Client: Which surface of the target does the binder cover?

Consultant: The target is the restriction enzyme BamHI, and the binder, an 83-residue miniprotein, lies across two of its helices and the loop joining them. All the structures and outcomes we discuss are predictions from a model, with no experimental test behind them.

Client: Here is the target sequence: MITKLYNYRSGESVVPKDQLQGVCNILSSVNPHVRKNTVSEIREVILSGLAIQGWSGAFRIDVASKITISSYKDGIGLCLQTGNISRIYADLLKLQSLYLKGKIKAGIIILPQKVLAIKLASNMVSYERLVGELSIFNQVISMPLVIIGFNAEELL

And here is the starting binder: GKESFNLSAFINMLAYAVKVEESHKEKIKAALKKEFMKDKEFKEILEKSKKSKNTLKVALKFFKFFKKKGIKKAKAIIKKVEQ

Co-folded model of the target and the binder:
């Protein structure tokens, strides 16, 4: 898949280069056509590739809670978001909570670019929307972030 | 655009997963590709990837191959190259 990166609060300077390159390599390994079940298959590929690279899978934000982020590795929290817009705000809150606890030093958020998101679902959050809105949350979101937007070549 | 699987990106992913030294990375990637091209199961997955309408399912087959025997092959090559 084709990717775009956005740095929030110098996220790329904090995320280890090898981890970030590893995530980008998973995304680059496939180039799907949009079809029925494409969302679930995209998620399975990304999460399986992260597991091979030693990412934890679902990581609880608190020992007493079932609330999770998508994955964790070596002080980096990761959220894969293919849901509606309200879910991205929950991801920001979860990652920020882990940052304030000292569990993470930066976050990664992976989500579709707008052209792909509208093809996958009518209400799916996009890379462009998150990037455009992040500055509104500057008083609340203090952690370094790398935002990774993916797209399919057929939509270029 | 034609649906496709990027073998180079897959090999790069494997090199990062097994923590290849940066100075050896290109040599090890070339050796990994050569070794995997000898494996019948890998070649079958690769040939299916050229004909497949669903590269996401093909990628999952490569990930299963990597977990099953690809990691072991990669570690053996790394030991040989980094000696």

The first design carries G1Q. The binder's G1 makes a backbone hydrogen bond to H33 in the target's loop. What happens?

Consultant: The modelled interface is essentially unchanged. Q1 only grazes H33, so that bond seems to matter little. The starting binder remains the running best.

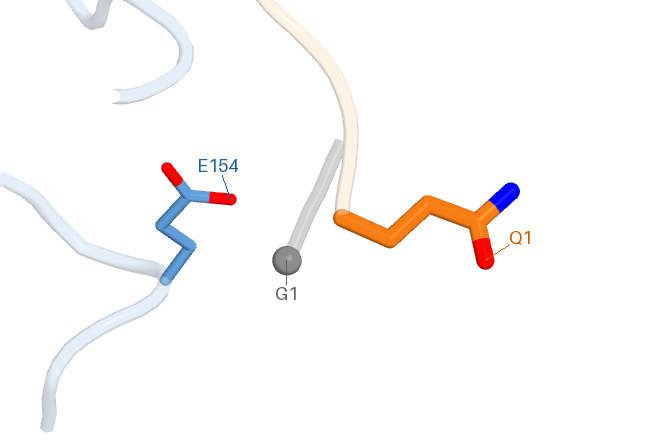
G1Q near target E154, with the old side chain gray, the new one orange and target residues blue. Here and below, any dashes link polar atoms that lie close in one sampled model; the text counts only contacts that most of the models share.

Client: And G1N, replacing the same H33-bonded glycine?

Consultant: Again the modelled interface holds level. N1 brushes target E153, and binder F5 loses contact with target S29. A chain end is probably too mobile for either amide to settle.

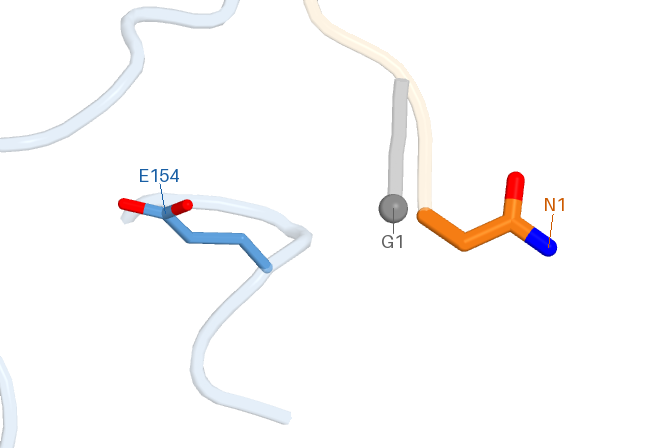
G1N, shown with target E154.

Client: Binder L56, in helix 4, packs against the target's V30, P32, E41, I42 and V45. What does L56Q do?

Consultant: The modelled interface deteriorates, and no reliable binding pose emerges. Leucine sits in a largely hydrophobic pocket, where an amide would probably struggle to find hydrogen-bond partners.

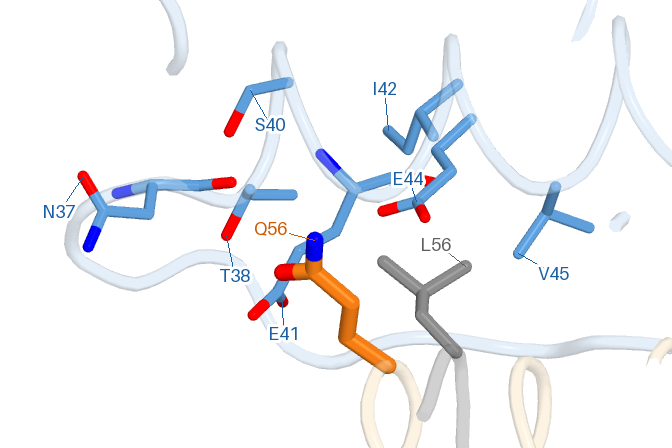
L56Q overlaid on the earlier pose, with target residues including E41, I42 and V45.

Client: What about L56K in that pocket, with target E41 nearby?

Consultant: Here the modelled interface deteriorates sharply, and the binder's placement is uncertain. Burying a charge among nonpolar side chains likely costs more than any pairing with E41 could repay.

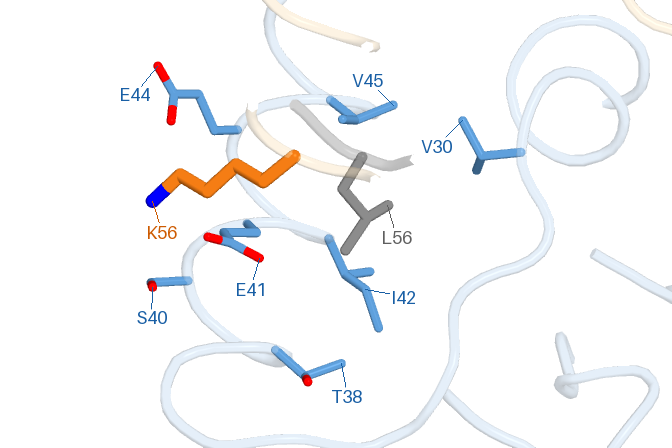
L56K overlaid on the earlier pose, with target residues including V30, E41, I42 and V45.

Client: L56N puts a side chain closer to leucine's shape into the same pocket. How does it fare?

Consultant: The modelled interface deteriorates, also without a dependable pose. All three replacements are polar, which suggests the pocket needs leucine's hydrophobicity. L56 stays.

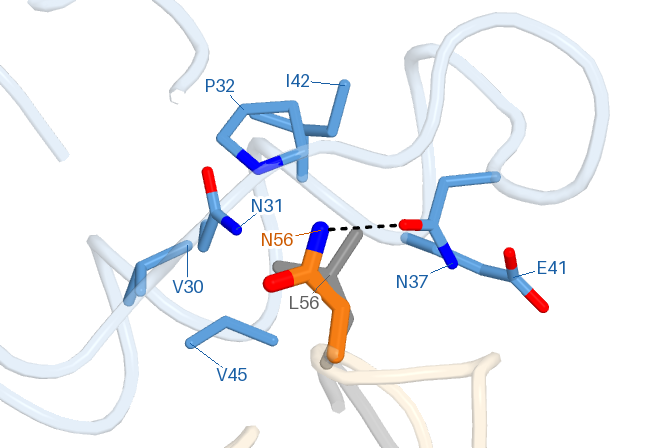
L56N among target residues including V30, P32, I42 and V45.

Client: Further along helix 4, F66 rests on target I52. What follows from F66D?

Consultant: A deterioration of the modelled interface, with no trustworthy pose. A short, charged aspartate is presumably a poor cover for isoleucine, so F66 is retained.

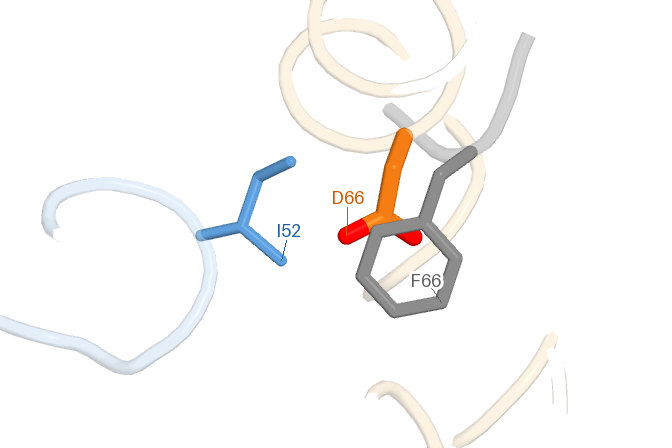
F66D beside target I52.

Client: In the binder's helix 1, A9 touches target S28 and S29. What about A9L?

Consultant: It makes no real difference to the modelled interface. L9 meets the same serines, which probably offer little nonpolar surface to reward the extra bulk.

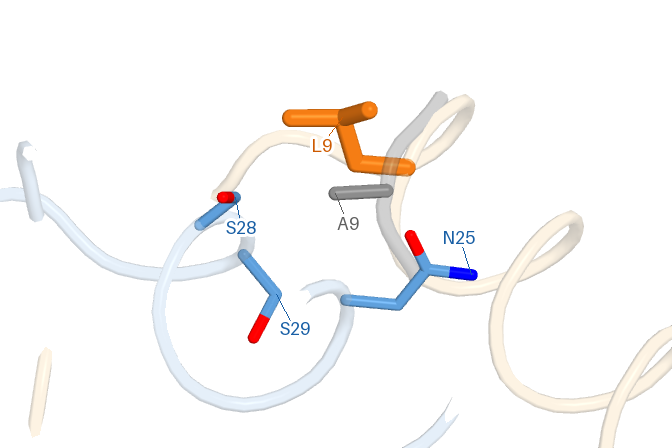
A9L with target N25, S28 and S29.

Client: F5, in the binder's opening loop, leans on target S29. And F5M?

Consultant: The modelled interface comes out about even. M5 scarcely reaches S29, binder K2 and E3 lose contacts with the target's loop, and binder Y16 gains one with target G22. That opening stretch appears to contribute little, and the running best is still the starting binder.

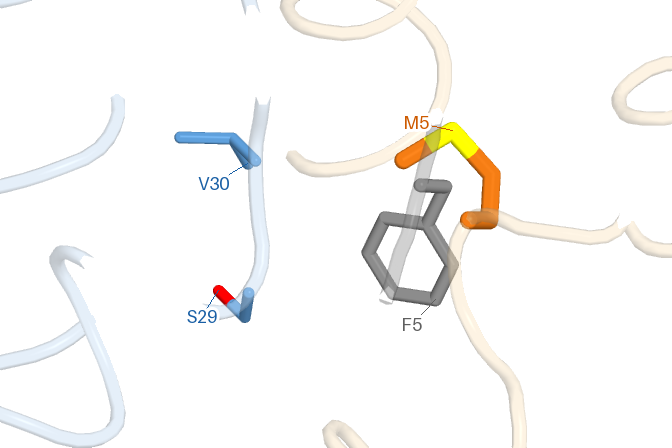
F5M with target S29 and V30.

Client: Y16, in helix 1, packs against target D18 and Q21. What does Y16N give?

Consultant: The modelled interface improves, making this the running best. N16 only lightly touches target D18, Q21, G22 and N25, so added packing is not the explanation. A small amide may suit this polar patch better than a bulky ring.

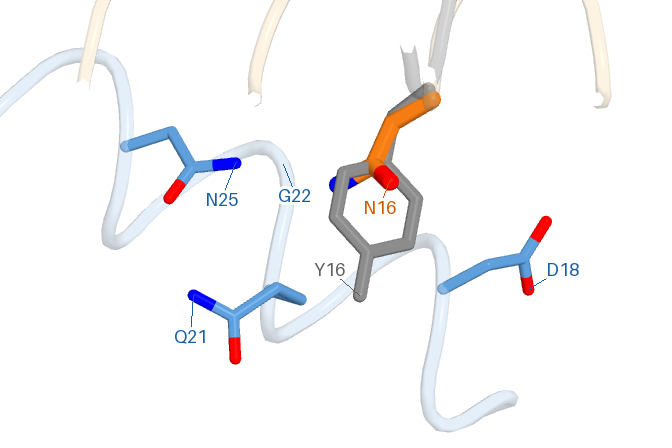
Y16N facing target D18, Q21, G22 and N25.

Client: With Y16N in place, binder E3 just skims target N31. How about E3P?

Consultant: The modelled interface stays much as it is. P3 lies against target P32 and H33, and binder A59 picks up target V30. These contacts bring no evident benefit, so E3 remains.

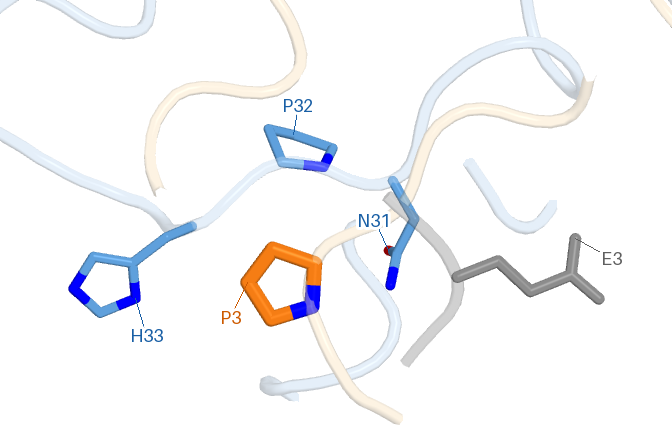
E3P with target N31, P32 and H33, the old binder overlaid on the new pose.

Client: F66H keeps a ring where phenylalanine rests on target I52. What is the result?

Consultant: The modelled interface deteriorates, although H66 still packs on I52. Taken with the aspartate result, this suggests the contact needs a large nonpolar side chain, and histidine is smaller and more polar.

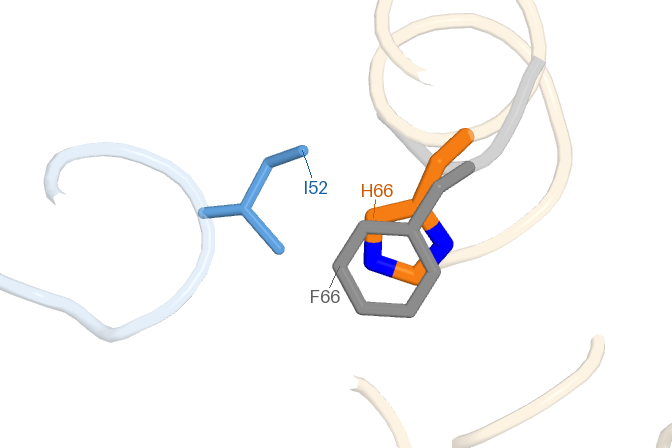
F66H beside target I52.

Client: Binder M13, in helix 1, contacts target I26 and Q53. What happens with M13V?

Consultant: The modelled interface improves, and M13V joins Y16N in the running best. V13 keeps both partners and adds target N25. Binder F10 now meets target S29 in place of F5, while binder A9 leaves target S28. A compact, less flexible hydrophobic side chain may let the helix seat better.

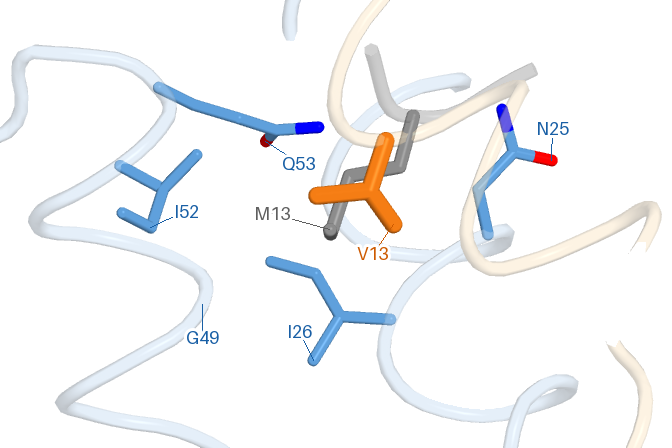
M13V with target residues including N25, I26 and Q53.

Client: One helical turn on, A17 packs against target I52 and Q53. What does A17G do?

Consultant: It brings a large improvement in the modelled interface and enters the running best. G17 hardly touches either residue, but the backbone of binder V13 now hydrogen-bonds to Q53, and binder N16 packs against Q53 too. V13 gives up its packing on target N25 and Q53. Glycine usually destabilizes helices, but removing the methyl plausibly makes room for a closer fit around Q53.

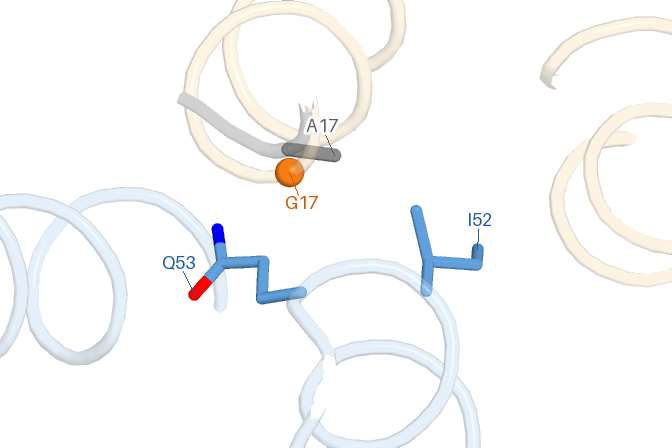
A17G opposite target I52 and Q53.

Client: Back in helix 4, A59 sits against target V45. And A59V?

Consultant: The modelled interface deteriorates badly, so alanine stays. V59 touches target V30 as well as V45, and binder V13 regains target N25, while binder F10 loses target S29. A branched side chain may crowd this spot and shift the binder, and valine is also less suited to a helix.

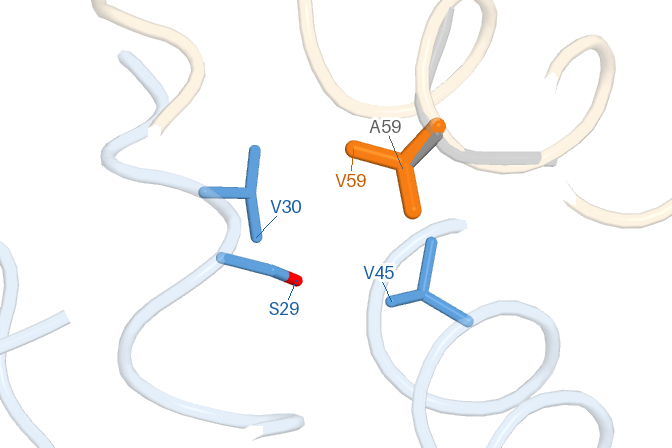
A59V with target S29, V30 and V45.

Client: Binder I71, also in helix 4, is barely within reach of target I52. What about I71L?

Consultant: The modelled interface deteriorates, and the substitution is dropped. L71 does pack on I52, and binder V13 touches target N25, but the salt bridge from binder K57 to target E41 disappears. Perhaps the new contact tilts helix 4 at the expense of its other end.

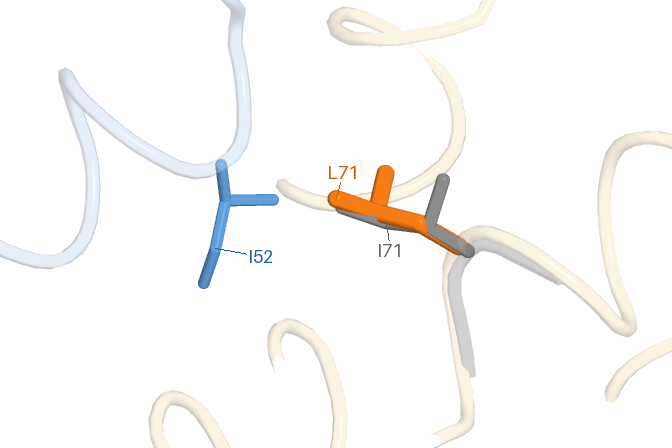
I71L beside target I52.

Client: The binder's own E44, in helix 3, has no lasting contact with the target. What comes of E44K?

Consultant: No appreciable change in the modelled interface. K44 also stays clear of the target, which probably explains why reversing the charge matters so little. The running best keeps its glutamate.

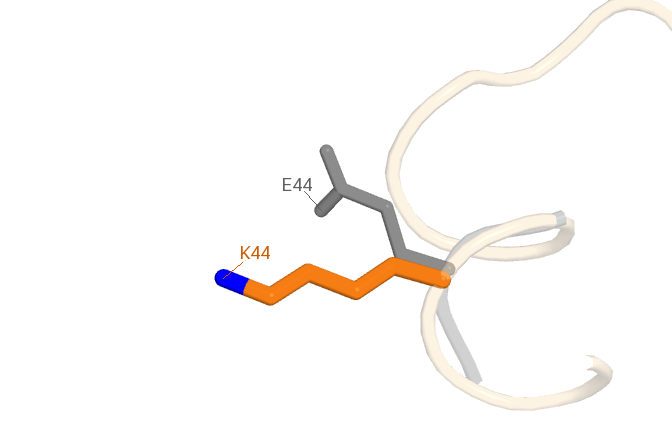
E44K, with no target residue near enough to be drawn.

Client: And Q83N, where the binder's terminal glutamine likewise makes no persistent target contact?

Consultant: The modelled interface is about the same. N83 is also away from the target, as might be expected for so conservative a substitution, and it is not carried forward.

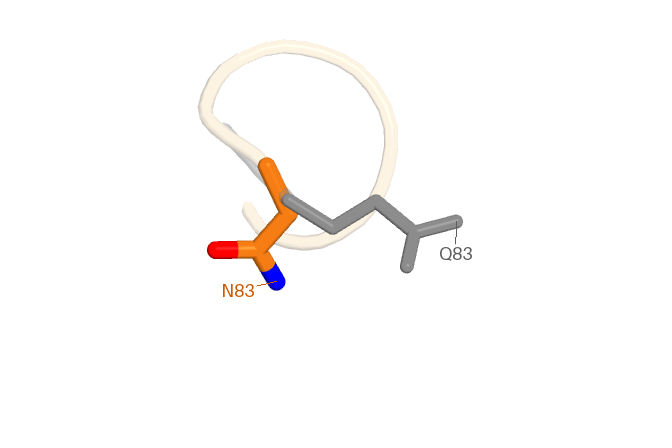
Q83N, with no target residue close enough to show.

Client: Which design is best overall?

Consultant: M13V/Y16N/A17G. Its modelled interface is greatly improved over the start, and the pose is predicted with confidence. Its sequence is: GKESFNLSAFINVLANGVKVEESHKEKIKAALKKEFMKDKEFKEILEKSKKSKNTLKVALKFFKFFKKKGIKKAKAIIKKVEQ

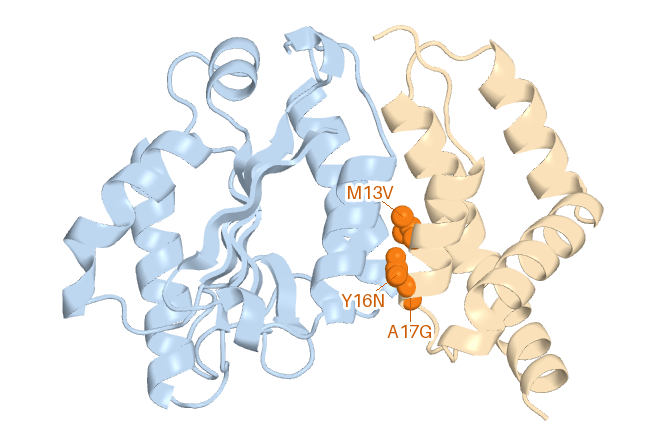
The final complex, with the target pale blue, the binder pale orange and the side chains that differ from the start as orange spheres.

Client: So what does this target want from a binder?

Consultant: The predictions favor a hydrophobic face on helix 4. Binder L56 fills the pocket around target V30, P32, I42 and V45, with a small A59 beside it and F66 covering target I52. Binder L60 and F63 continue that face over target V45, though neither is varied here. Along the edge, binder N54 hydrogen-bonds to target R35 and E41, and binder K57 forms a salt bridge with E41.

On helix 1 they favor smaller side chains: a compact hydrophobic V13 against target I26, a polar N16 that ends up hydrogen-bonded to target N25, and G17 leaving space by target Q53. The substitutions at the binder's ends and at positions 9 and 44 make little difference.

The things to avoid are polar or charged residues at binder positions 56 and 66, valine's bulk at 59 and leucine at 71. An added contact is not in itself a gain, and what the predictions reward most here is making room for helix 1 while preserving the packing of helix 4.